# Mutating a nanobody against an insect single-stranded DNA-binding protein

The starting design is a nanobody that lays its CDR2 and CDR3 loops across a surface made mostly of β-strands. Its target is a single-stranded DNA-binding protein from winged insects (Pterygota).

Target sequence: MFSSVAKTLLRNGTYRSYCTDPSRIEKTVNSVTLLGRVGADPQRRGNEDHPVVMFSVATHSNYKYESGDWMQKTDWHRVVVFKPGLRDAVMSYLKKGQRTMITGKITYGEITDQEGKQRGTCSIIADDVIFLQS

Starting nanobody: ELQLVESGGGLVQAGGSLTVSCAASGFTISDYAMGWSRQAPGKERELVAGIYFGGYTNYADTVKGRFTISRDNAKNTLYLQMNSLKPEDTAMYYCARLEFDLDTMRPVADYWGQGTQVTVSG

The predicted pose of the binder on its target:
């Protein structure tokens, strides 16, 4: 048995007709997993309205030149943490040099440097941070 | 009382090899990223090699495959092995203690040594 409130909403139609269905948006995937070492102690950034914690993770690879020589490459990744509990855990327990595993997504932005030049940025927004060493 | 003291520089023929070293005191080098920078006359100082936690390394493109950075944590000493030296490698070589700058995503030095001169003759 319907309530009179439910009948009124259905007769009006305004409430139902607006709702944007999330399933109508094309699916994409943005998923990053990093296992590496922290490059600098985590830092609190942002402000009270938009708090964030940032750190870096280094990953390494070896590759062979066509000459037969082996080279090591190190890449640095900026990690950004928005989740409140995770921010606090990272600040409390993660230190430079510590091994960690990050799951999250990649994002891109721009900043203007002190000379007025725009520079592209790349960051990993963390879903989780796993502490592997003390 | 932080100190970084470089040594082992000198005159070497092109194609030759040289190792420079850096004795650190007042801090433990394994607690920091460390690096070698160089400055040639009339040029800006450039970081040519860095060694990071876990022993991982980065090199400037101009020295990749020729230079090897290493450290001995027991002796608190940093090394740079330079092979296949070229006249353009002539520079003052500085030991540096590095911090990672999250804004620029680059290592930056917060302490430098006095340097050791490397001169490569043709």
């Amino acid at each position: 048995m319907f309530s009179s409130v439910a009948k009124t909403l259905l007769r009006n139609g305004t409430y139902r007709s607006y709702c944007t269905d999330p399933s109508r948006i094309e699916k994409t995937v943005n998923s990053v997993t990093l296992l590496g070492r922290v490059g600098a102690d985590p830092q609190r950034r942002g402000n009270e309205d938009h708090p964030v914690v940032m750190f870096s993770v280094a990953t390494h690879s070896n590759y062979k030149y066509e000459s037969g020589d082996w080279m090591q490459k190190t890449d640095w990744h900026r990690v950004v943490v928005f989740k409140p509990g995770l921010r606090d855990a990272v600040m409390s327990y993660l230190k430079k040099g510590q091994r960690t595993m990050i799951t999250g997504k990649i994002t891109y932005g721009e900043i203007t440097d002190q000379e007025g030049k725009q520079r592209g940025t790349c960051s990993i927004i963390a879903d989780d941070v796993i502490f592997l060493q003390s | 009382e932080l100190q970084l003291v470089e040594s082992g520089g000198g005159l070497v023929q092109a194609g030759g090899s040289l190792t420079v070293s850096c004795a650190a005191s007042g801090f433990t080098i394994s607690d920091y990223a460390m690096g070698w920078s160089r400055q040639a006359p009339g040029k800006e100082r450039e970081l040519v090699a860095g060694i990071y936690f876990g022993g991982y390394t980065n090199y400037a493109d101009t020295v990749k495959g020729r230079f090897t950075i290493s450290r001995d944590n027991a002796k608190n000493t940093l090394y740079l092995q330079m092979n296949s030296l070229k006249p353009e490698d002539t520079a003052m070589y500085y030991c540096a203690r590095l911090e990672f700058d999250l804004d620029t995503m680059r290592p930056v030095a917060d302490y430098w040594g006095q340097g050791t001169q490397v001169t490569v003759s043709g």

Residues are numbered sequentially along each chain, not by an antibody scheme. All structures and binding effects here are predictions, and experiments might show otherwise.

In CDR2, Y52 rests on target W76, F53 on target K96 and G97, and Y56 on target H60. Binder T57 hydrogen-bonds to target Q72 and T74, and binder N58 to target T74. Framework K64 lies against target M71.

In CDR3, F100 covers target S56 and W76, L102 meets target Q43, M54, F55 and S56, and M105 runs along target W76, H77 and R78. Salt bridges join binder E99 to target K96 and binder D103 to target R45.

Each mutant is made from, and compared with, the best design so far, called the reference. Mutations always name binder residues.

## F53T, T57G and N58H

With F53T, T57G and N58H together, the modelled interaction gets much weaker. The mutations replace the ring lying on target K96 and G97 and alter the side chains that hydrogen-bond to target Q72 and T74. The mutant cannot be placed reliably, so its contacts are unknown, and no single mutation can be blamed.

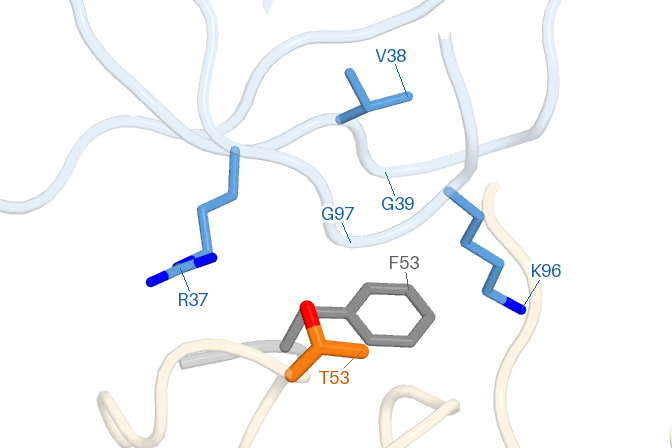
F53T near target R37, K96 and G97, with the old side chain gray, the new one orange and target residues blue. The close-ups each come from a single predicted structure, whose polar contacts are dashed; some don't hold up in repeat predictions, and the text doesn't count them.

## F53E

On its own, F53E is predicted to be very harmful. Glutamate might seem a natural partner for target K96, yet no dependable binding arrangement emerges. A plausible inference is that this site favors a flat, nonpolar ring against the lysine's hydrocarbon stem and target G97.

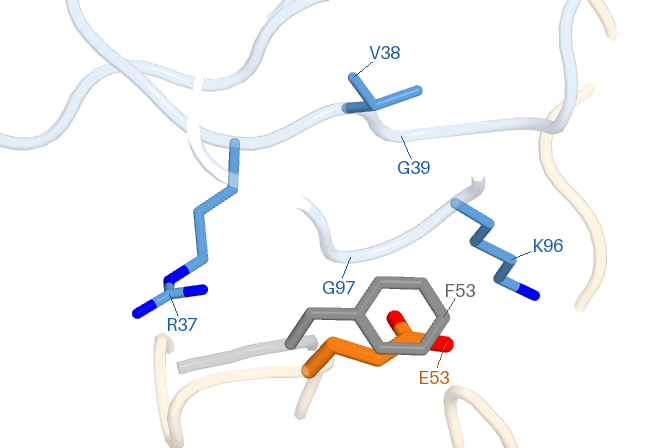
F53E beside target R37, K96 and G97.

## N58D, F100P and D103E

Combining N58D, F100P and D103E makes the modelled interaction weaker. Aspartate lacks the amide that can donate a hydrogen bond to the backbone of target T74, proline removes the aromatic ring from target S56 and W76, and glutamate lengthens the side chain paired with target R45. Any of these could matter, but the mutant's position is too uncertain to tell.

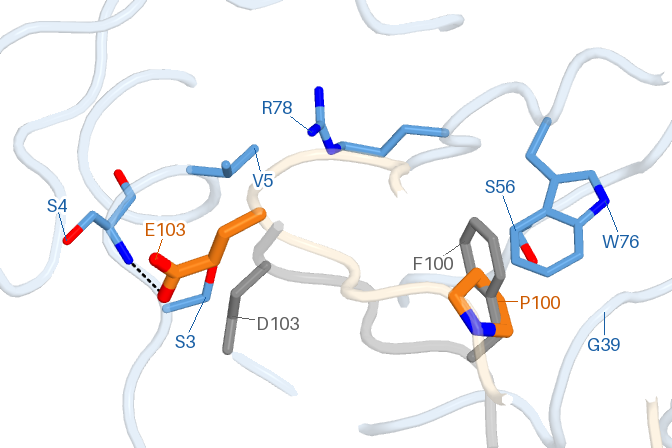
F100P and D103E, with target residues including G39, S56, W76 and R78.

## T104I

T104I is predicted to be helpful. Neither threonine nor isoleucine touches the target consistently, and elsewhere binder N58 loses its packing against target T74, so the contacts do not explain the gain. The mutant becomes the reference, carrying I104 forward.

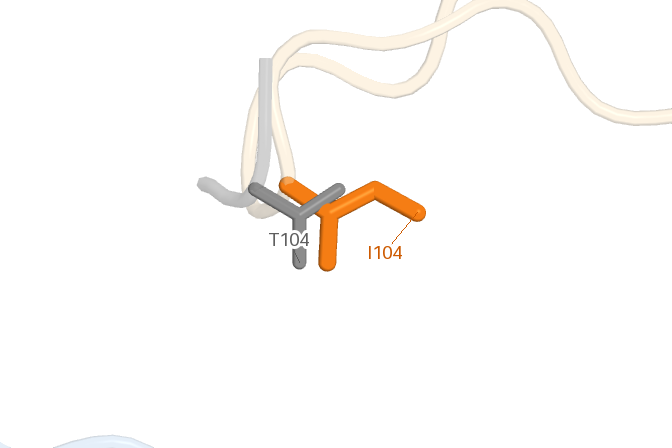
T104I, with no target residue close enough to be drawn.

## T57K

After T57K, the modelled interaction is about as strong as before. Threonine hydrogen-bonds to target Q72 through both backbone and side chain, whereas lysine only grazes it. Those bonds therefore appear dispensable in this setting. The reference keeps T57.

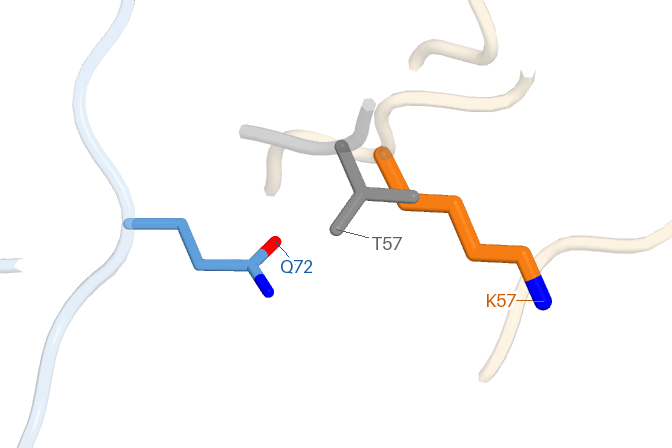
T57K next to target Q72.

## T57S

The smaller change T57S is predicted to be harmless, though it brings no gain. Serine retains the hydroxyl and the hydrogen bonds to target Q72, while binder L102 slips off target M54. Threonine's methyl group seems to matter little, and the reference is unchanged.

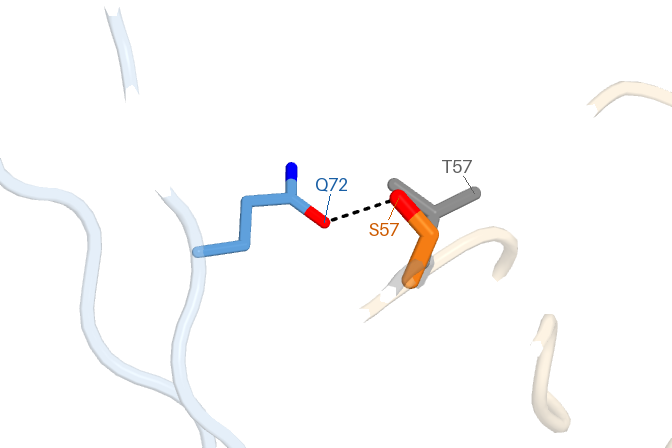
T57S next to target Q72.

## M105Q

M105Q weakens the modelled interaction. Methionine spans target W76, H77 and R78, but glutamine holds only R78. Binder L102 gains packing against that arginine, while binder F100 leaves target G39. Since glutamine is similar in length to methionine, its polarity is the likelier problem on this partly aromatic patch.

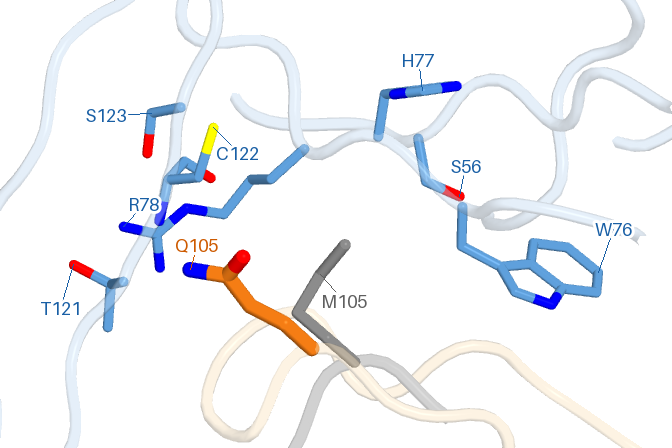
M105Q, with target residues including W76, H77 and R78.

## Y56G

With Y56G, the modelled interaction gets stronger. Tyrosine leans on target H60, whereas glycine only brushes target H60, Q72 and T74. Its neighbors gain, however: binder Y52 and N58 now press against target T74, and binder T57 forms a backbone-to-backbone hydrogen bond with it.

Removing the side chain probably lets CDR2 settle closer to the target strand. This mutant, carrying G56 and I104, becomes the reference.

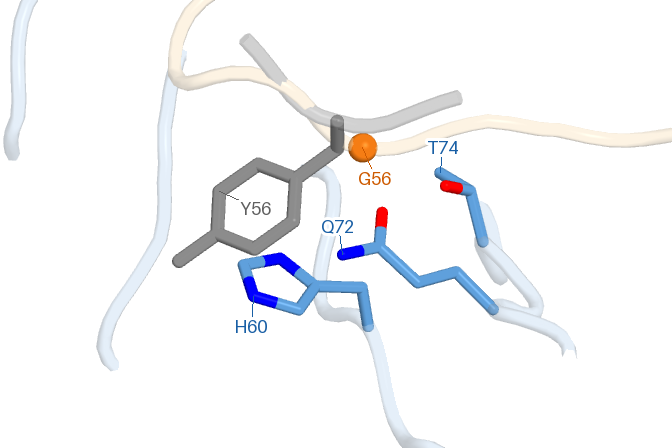
Y56G near target H60, Q72 and T74.

## G56T

G56T is predicted to be strongly harmful. Threonine makes its own contacts with target H60 and T74, but the backbone pairing of binder T57 with target T74 disappears, and binder P107 loses the contact it makes with target W76 in the reference. As with tyrosine, a side chain here seems to obstruct a more valuable backbone fit.

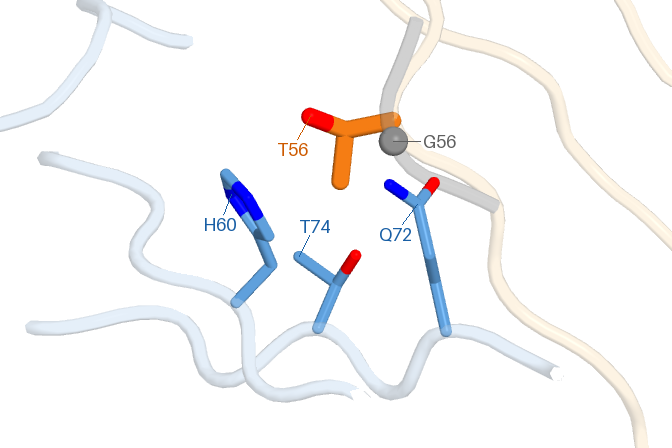
G56T near target H60, Q72 and T74.

## L102F

The modelled interaction gets weaker with L102F. Phenylalanine keeps leucine's contacts with target Q43, M54 and F55, trades target S56 for A40, and hydrogen-bonds through its backbone to target R78. Meanwhile, binder D103 loses its salt bridge to target R45, and binder M105 lifts off target W76 and H77. The larger ring may fit only by displacing the rest of CDR3.

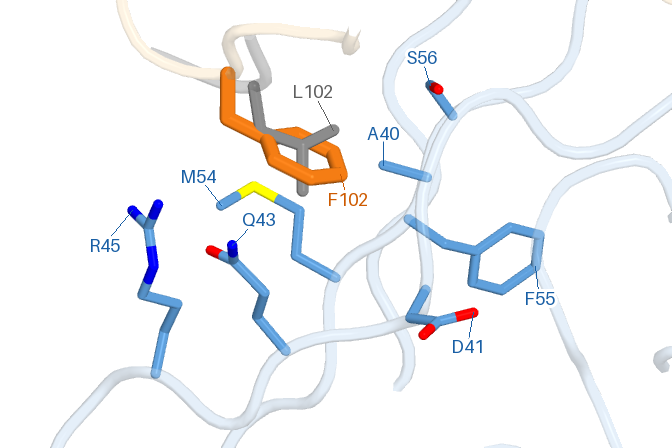
L102F among target A40, Q43, R45, M54, F55 and S56.

## G56V, L102N and P107T

Together, G56V, L102N and P107T are predicted to be very harmful. Valine contacts target H60 and Q72, asparagine exchanges much of leucine's packing for hydrogen bonds to target Q43 and S56, and threonine scarcely reaches target W76, where proline rested. Binder Y52 also leaves target T74 and W76, and binder F53 leaves target R37. The new polar bonds apparently cannot repay the lost packing, though the mutations' separate effects are unknown.

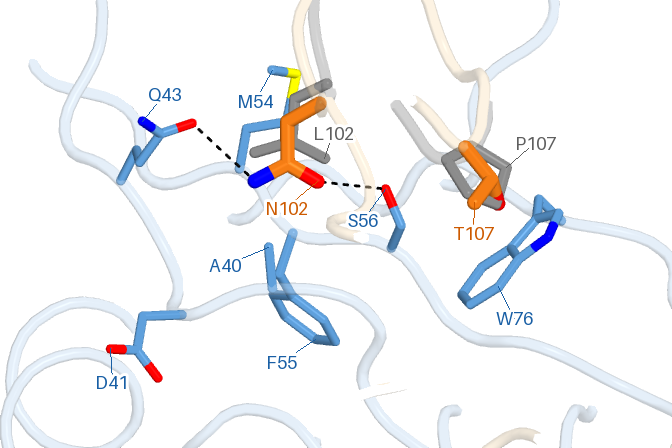
L102N and P107T, with target Q43, M54, S56 and W76.

## T57L, L102G and M105V

The mutant carrying T57L, L102G and M105V has a far weaker modelled interaction, and its placement is unreliable. Glycine removes the side chain lying on target Q43, M54, F55 and S56, while valine shortens the one along target W76, H77 and R78. Earlier tolerance at binder position 57 casts suspicion on these CDR3 mutations, but that tolerance predates Y56G and need not extend to leucine.

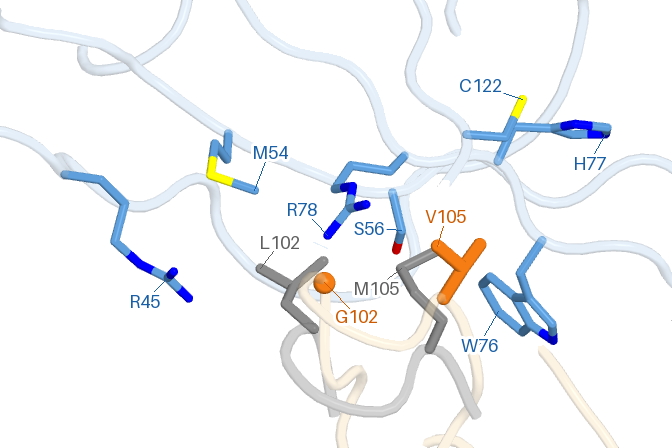
L102G and M105V near target M54, S56, W76, H77 and R78.

## N58L

N58L alone makes the modelled interaction much weaker. Asparagine packs against target T74 and hydrogen-bonds to its backbone, while leucine, similar in size but nonpolar, hardly meets it. The backbone pairing of binder T57 and the contact of binder P107 with target W76 also go, although binder L102 gains a backbone hydrogen bond to target R78. The amide probably anchors CDR2 to the strand.

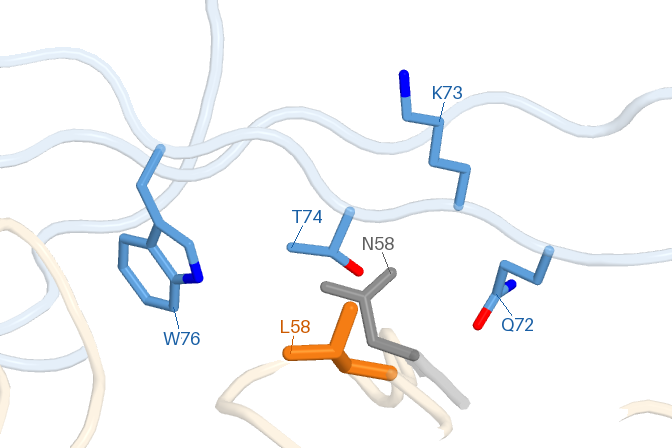
N58L beside target Q72, K73, T74 and W76.

## M105F, R106E and A109P

The combination of M105F, R106E and A109P is predicted to be helpful. Phenylalanine preserves methionine's contacts with target W76, H77 and R78 and extends to target S56. Binder L102 gives up that serine and gains a backbone hydrogen bond to target R78.

Binder positions 106 and 109 have no persistent target contact before or after. The ring is thus an attractive explanation, but altered charge or a stiffer loop could also contribute. All three mutations join G56 and I104 in the new reference.

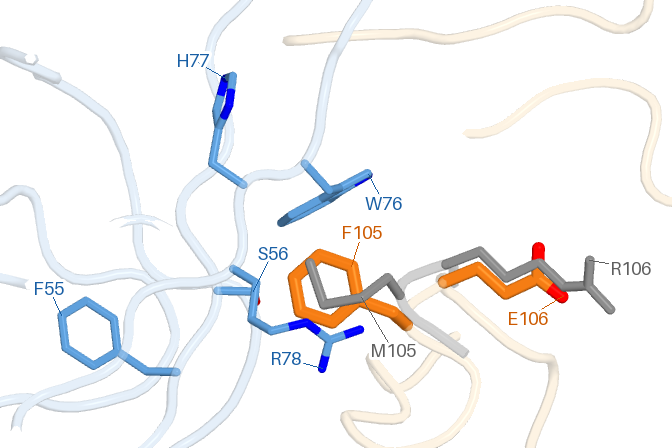
M105F and R106E, with target S56, W76, H77 and R78.

## G56Y, D103V and F105M

When G56Y, D103V and F105M are introduced, the modelled interaction gets much weaker. Tyrosine returns to target H60, while binder Y52 and T57 lose their hold on target T74. Valine cannot form aspartate's salt bridge with target R45, and methionine retains only target R78 from the patch that phenylalanine covered. The cost cannot be divided among the mutations.

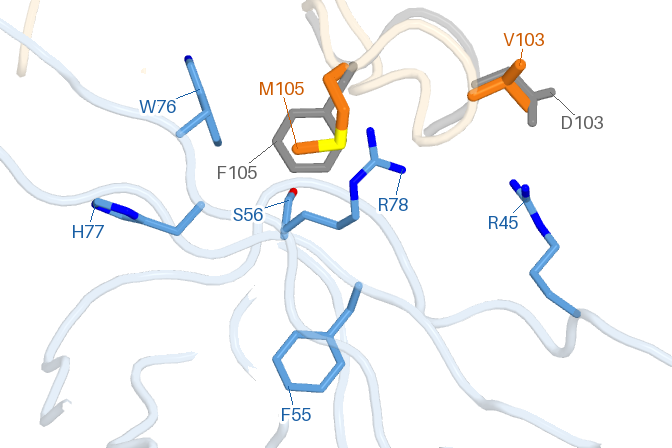
F105M and D103V near target R45, S56, W76 and R78.

## Y52M, D103W and F105L

Y52M, D103W and F105L are predicted to be highly harmful as a set. They remove aromatic rings that meet target W76 and put a bulky, neutral group in place of the charge facing target R45. No trustworthy model of the complex results, so which loss matters most remains open.

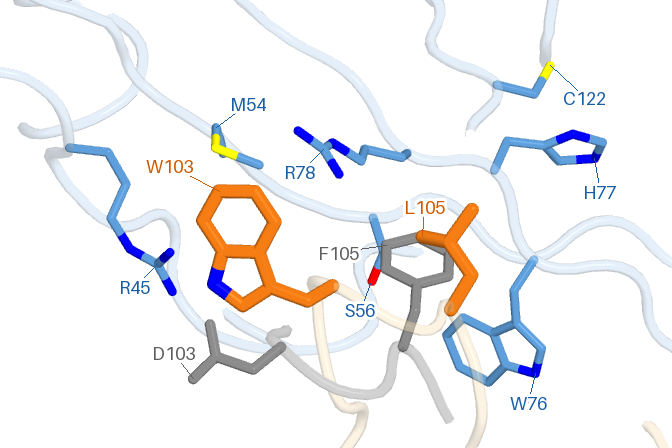
F105L and D103W, with target R45, W76, H77 and R78.

## F100S

F100S greatly weakens the modelled interaction. Phenylalanine lies across target G39, S56 and W76, a surface that small, polar serine is unlikely to cover. The mutant's own contacts are uncertain, but this isolated change suggests that the ring is a main support of the interface.

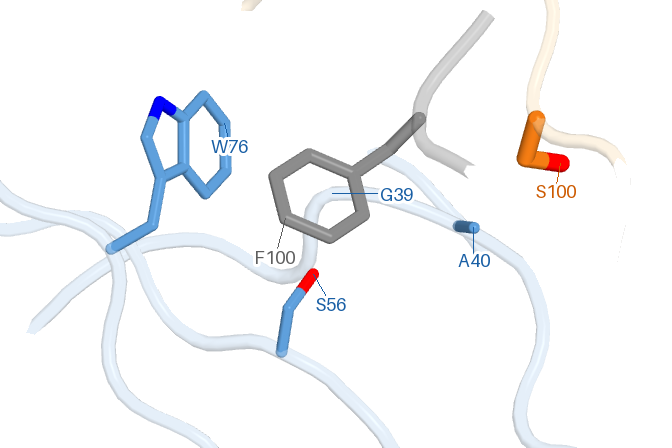
F100S laid onto the reference's pose, beside target G39, A40, S56 and W76.

## D103Y

D103Y is predicted to be harmful. The salt bridge to target R45 gives way to a glancing contact. Binder L102 gains packing against target A40 but loses its backbone hydrogen bond to target R78, and binder T57 loses its backbone bond to target Q72. Lost charge pairing is a likely cause, consistent with the mutants containing valine or tryptophan here. The earlier glutamate kept the charge, but its accompanying mutations obscure its effect. The reference keeps D103.

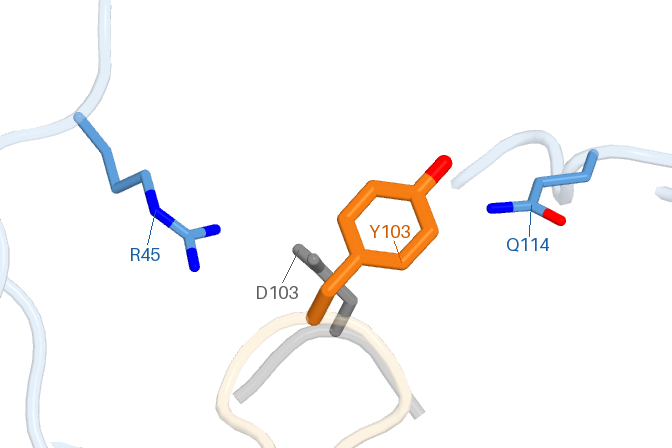
D103Y near target R45 and Q114.

## The final design

The best design overall carries Y56G, T104I, M105F, R106E and A109P. Its modelled interaction is much stronger than that of the starting nanobody, and its interface is predicted with confidence.

Final nanobody: ELQLVESGGGLVQAGGSLTVSCAASGFTISDYAMGWSRQAPGKERELVAGIYFGGGTNYADTVKGRFTISRDNAKNTLYLQMNSLKPEDTAMYYCARLEFDLDIFEPVPDYWGQGTQVTVSG

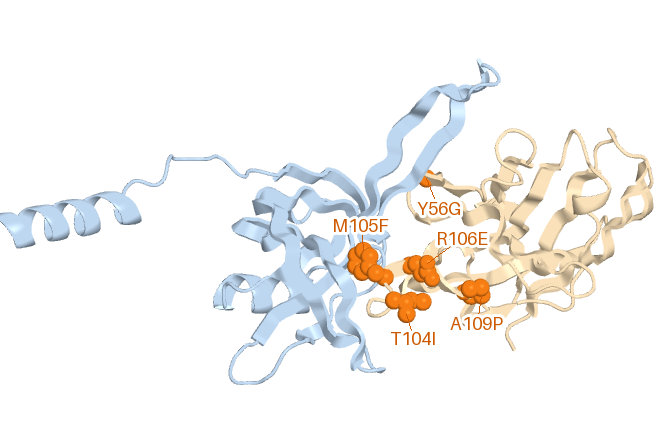
The final complex, with the target pale blue, the binder pale orange and side chains that differ from the start as orange spheres.

## What this target wants from a binder

The predictions favor nonpolar coverage around target W76, supplied by binder Y52, F100, F105 and P107. The evidence for an aromatic ring is clearest at binder position 100, while position 105 suits methionine or phenylalanine better than glutamine. Nearby, leucine is preferred to phenylalanine at binder position 102, and binder F53 supplies a favored ring against target R37, K96 and G97.

Along target T74, the predictions favor a close backbone fit, with glycine at binder position 56 and asparagine at 58. Binder position 57 seems to work mainly through its backbone, although serine and lysine were tolerated only in tests preceding Y56G. Aspartate is favored at binder position 103, opposite target R45. The salt bridge from binder E99 to target K96 persists but is untested, and binder I104 is predicted to help without a steady contact.

The changes to avoid, on these predictions, are adding a side chain at binder position 56, removing the amide at 58 or the charge at 103, crowding 102, and putting polar residues in place of the nonpolar ones at 53, 100 and 105.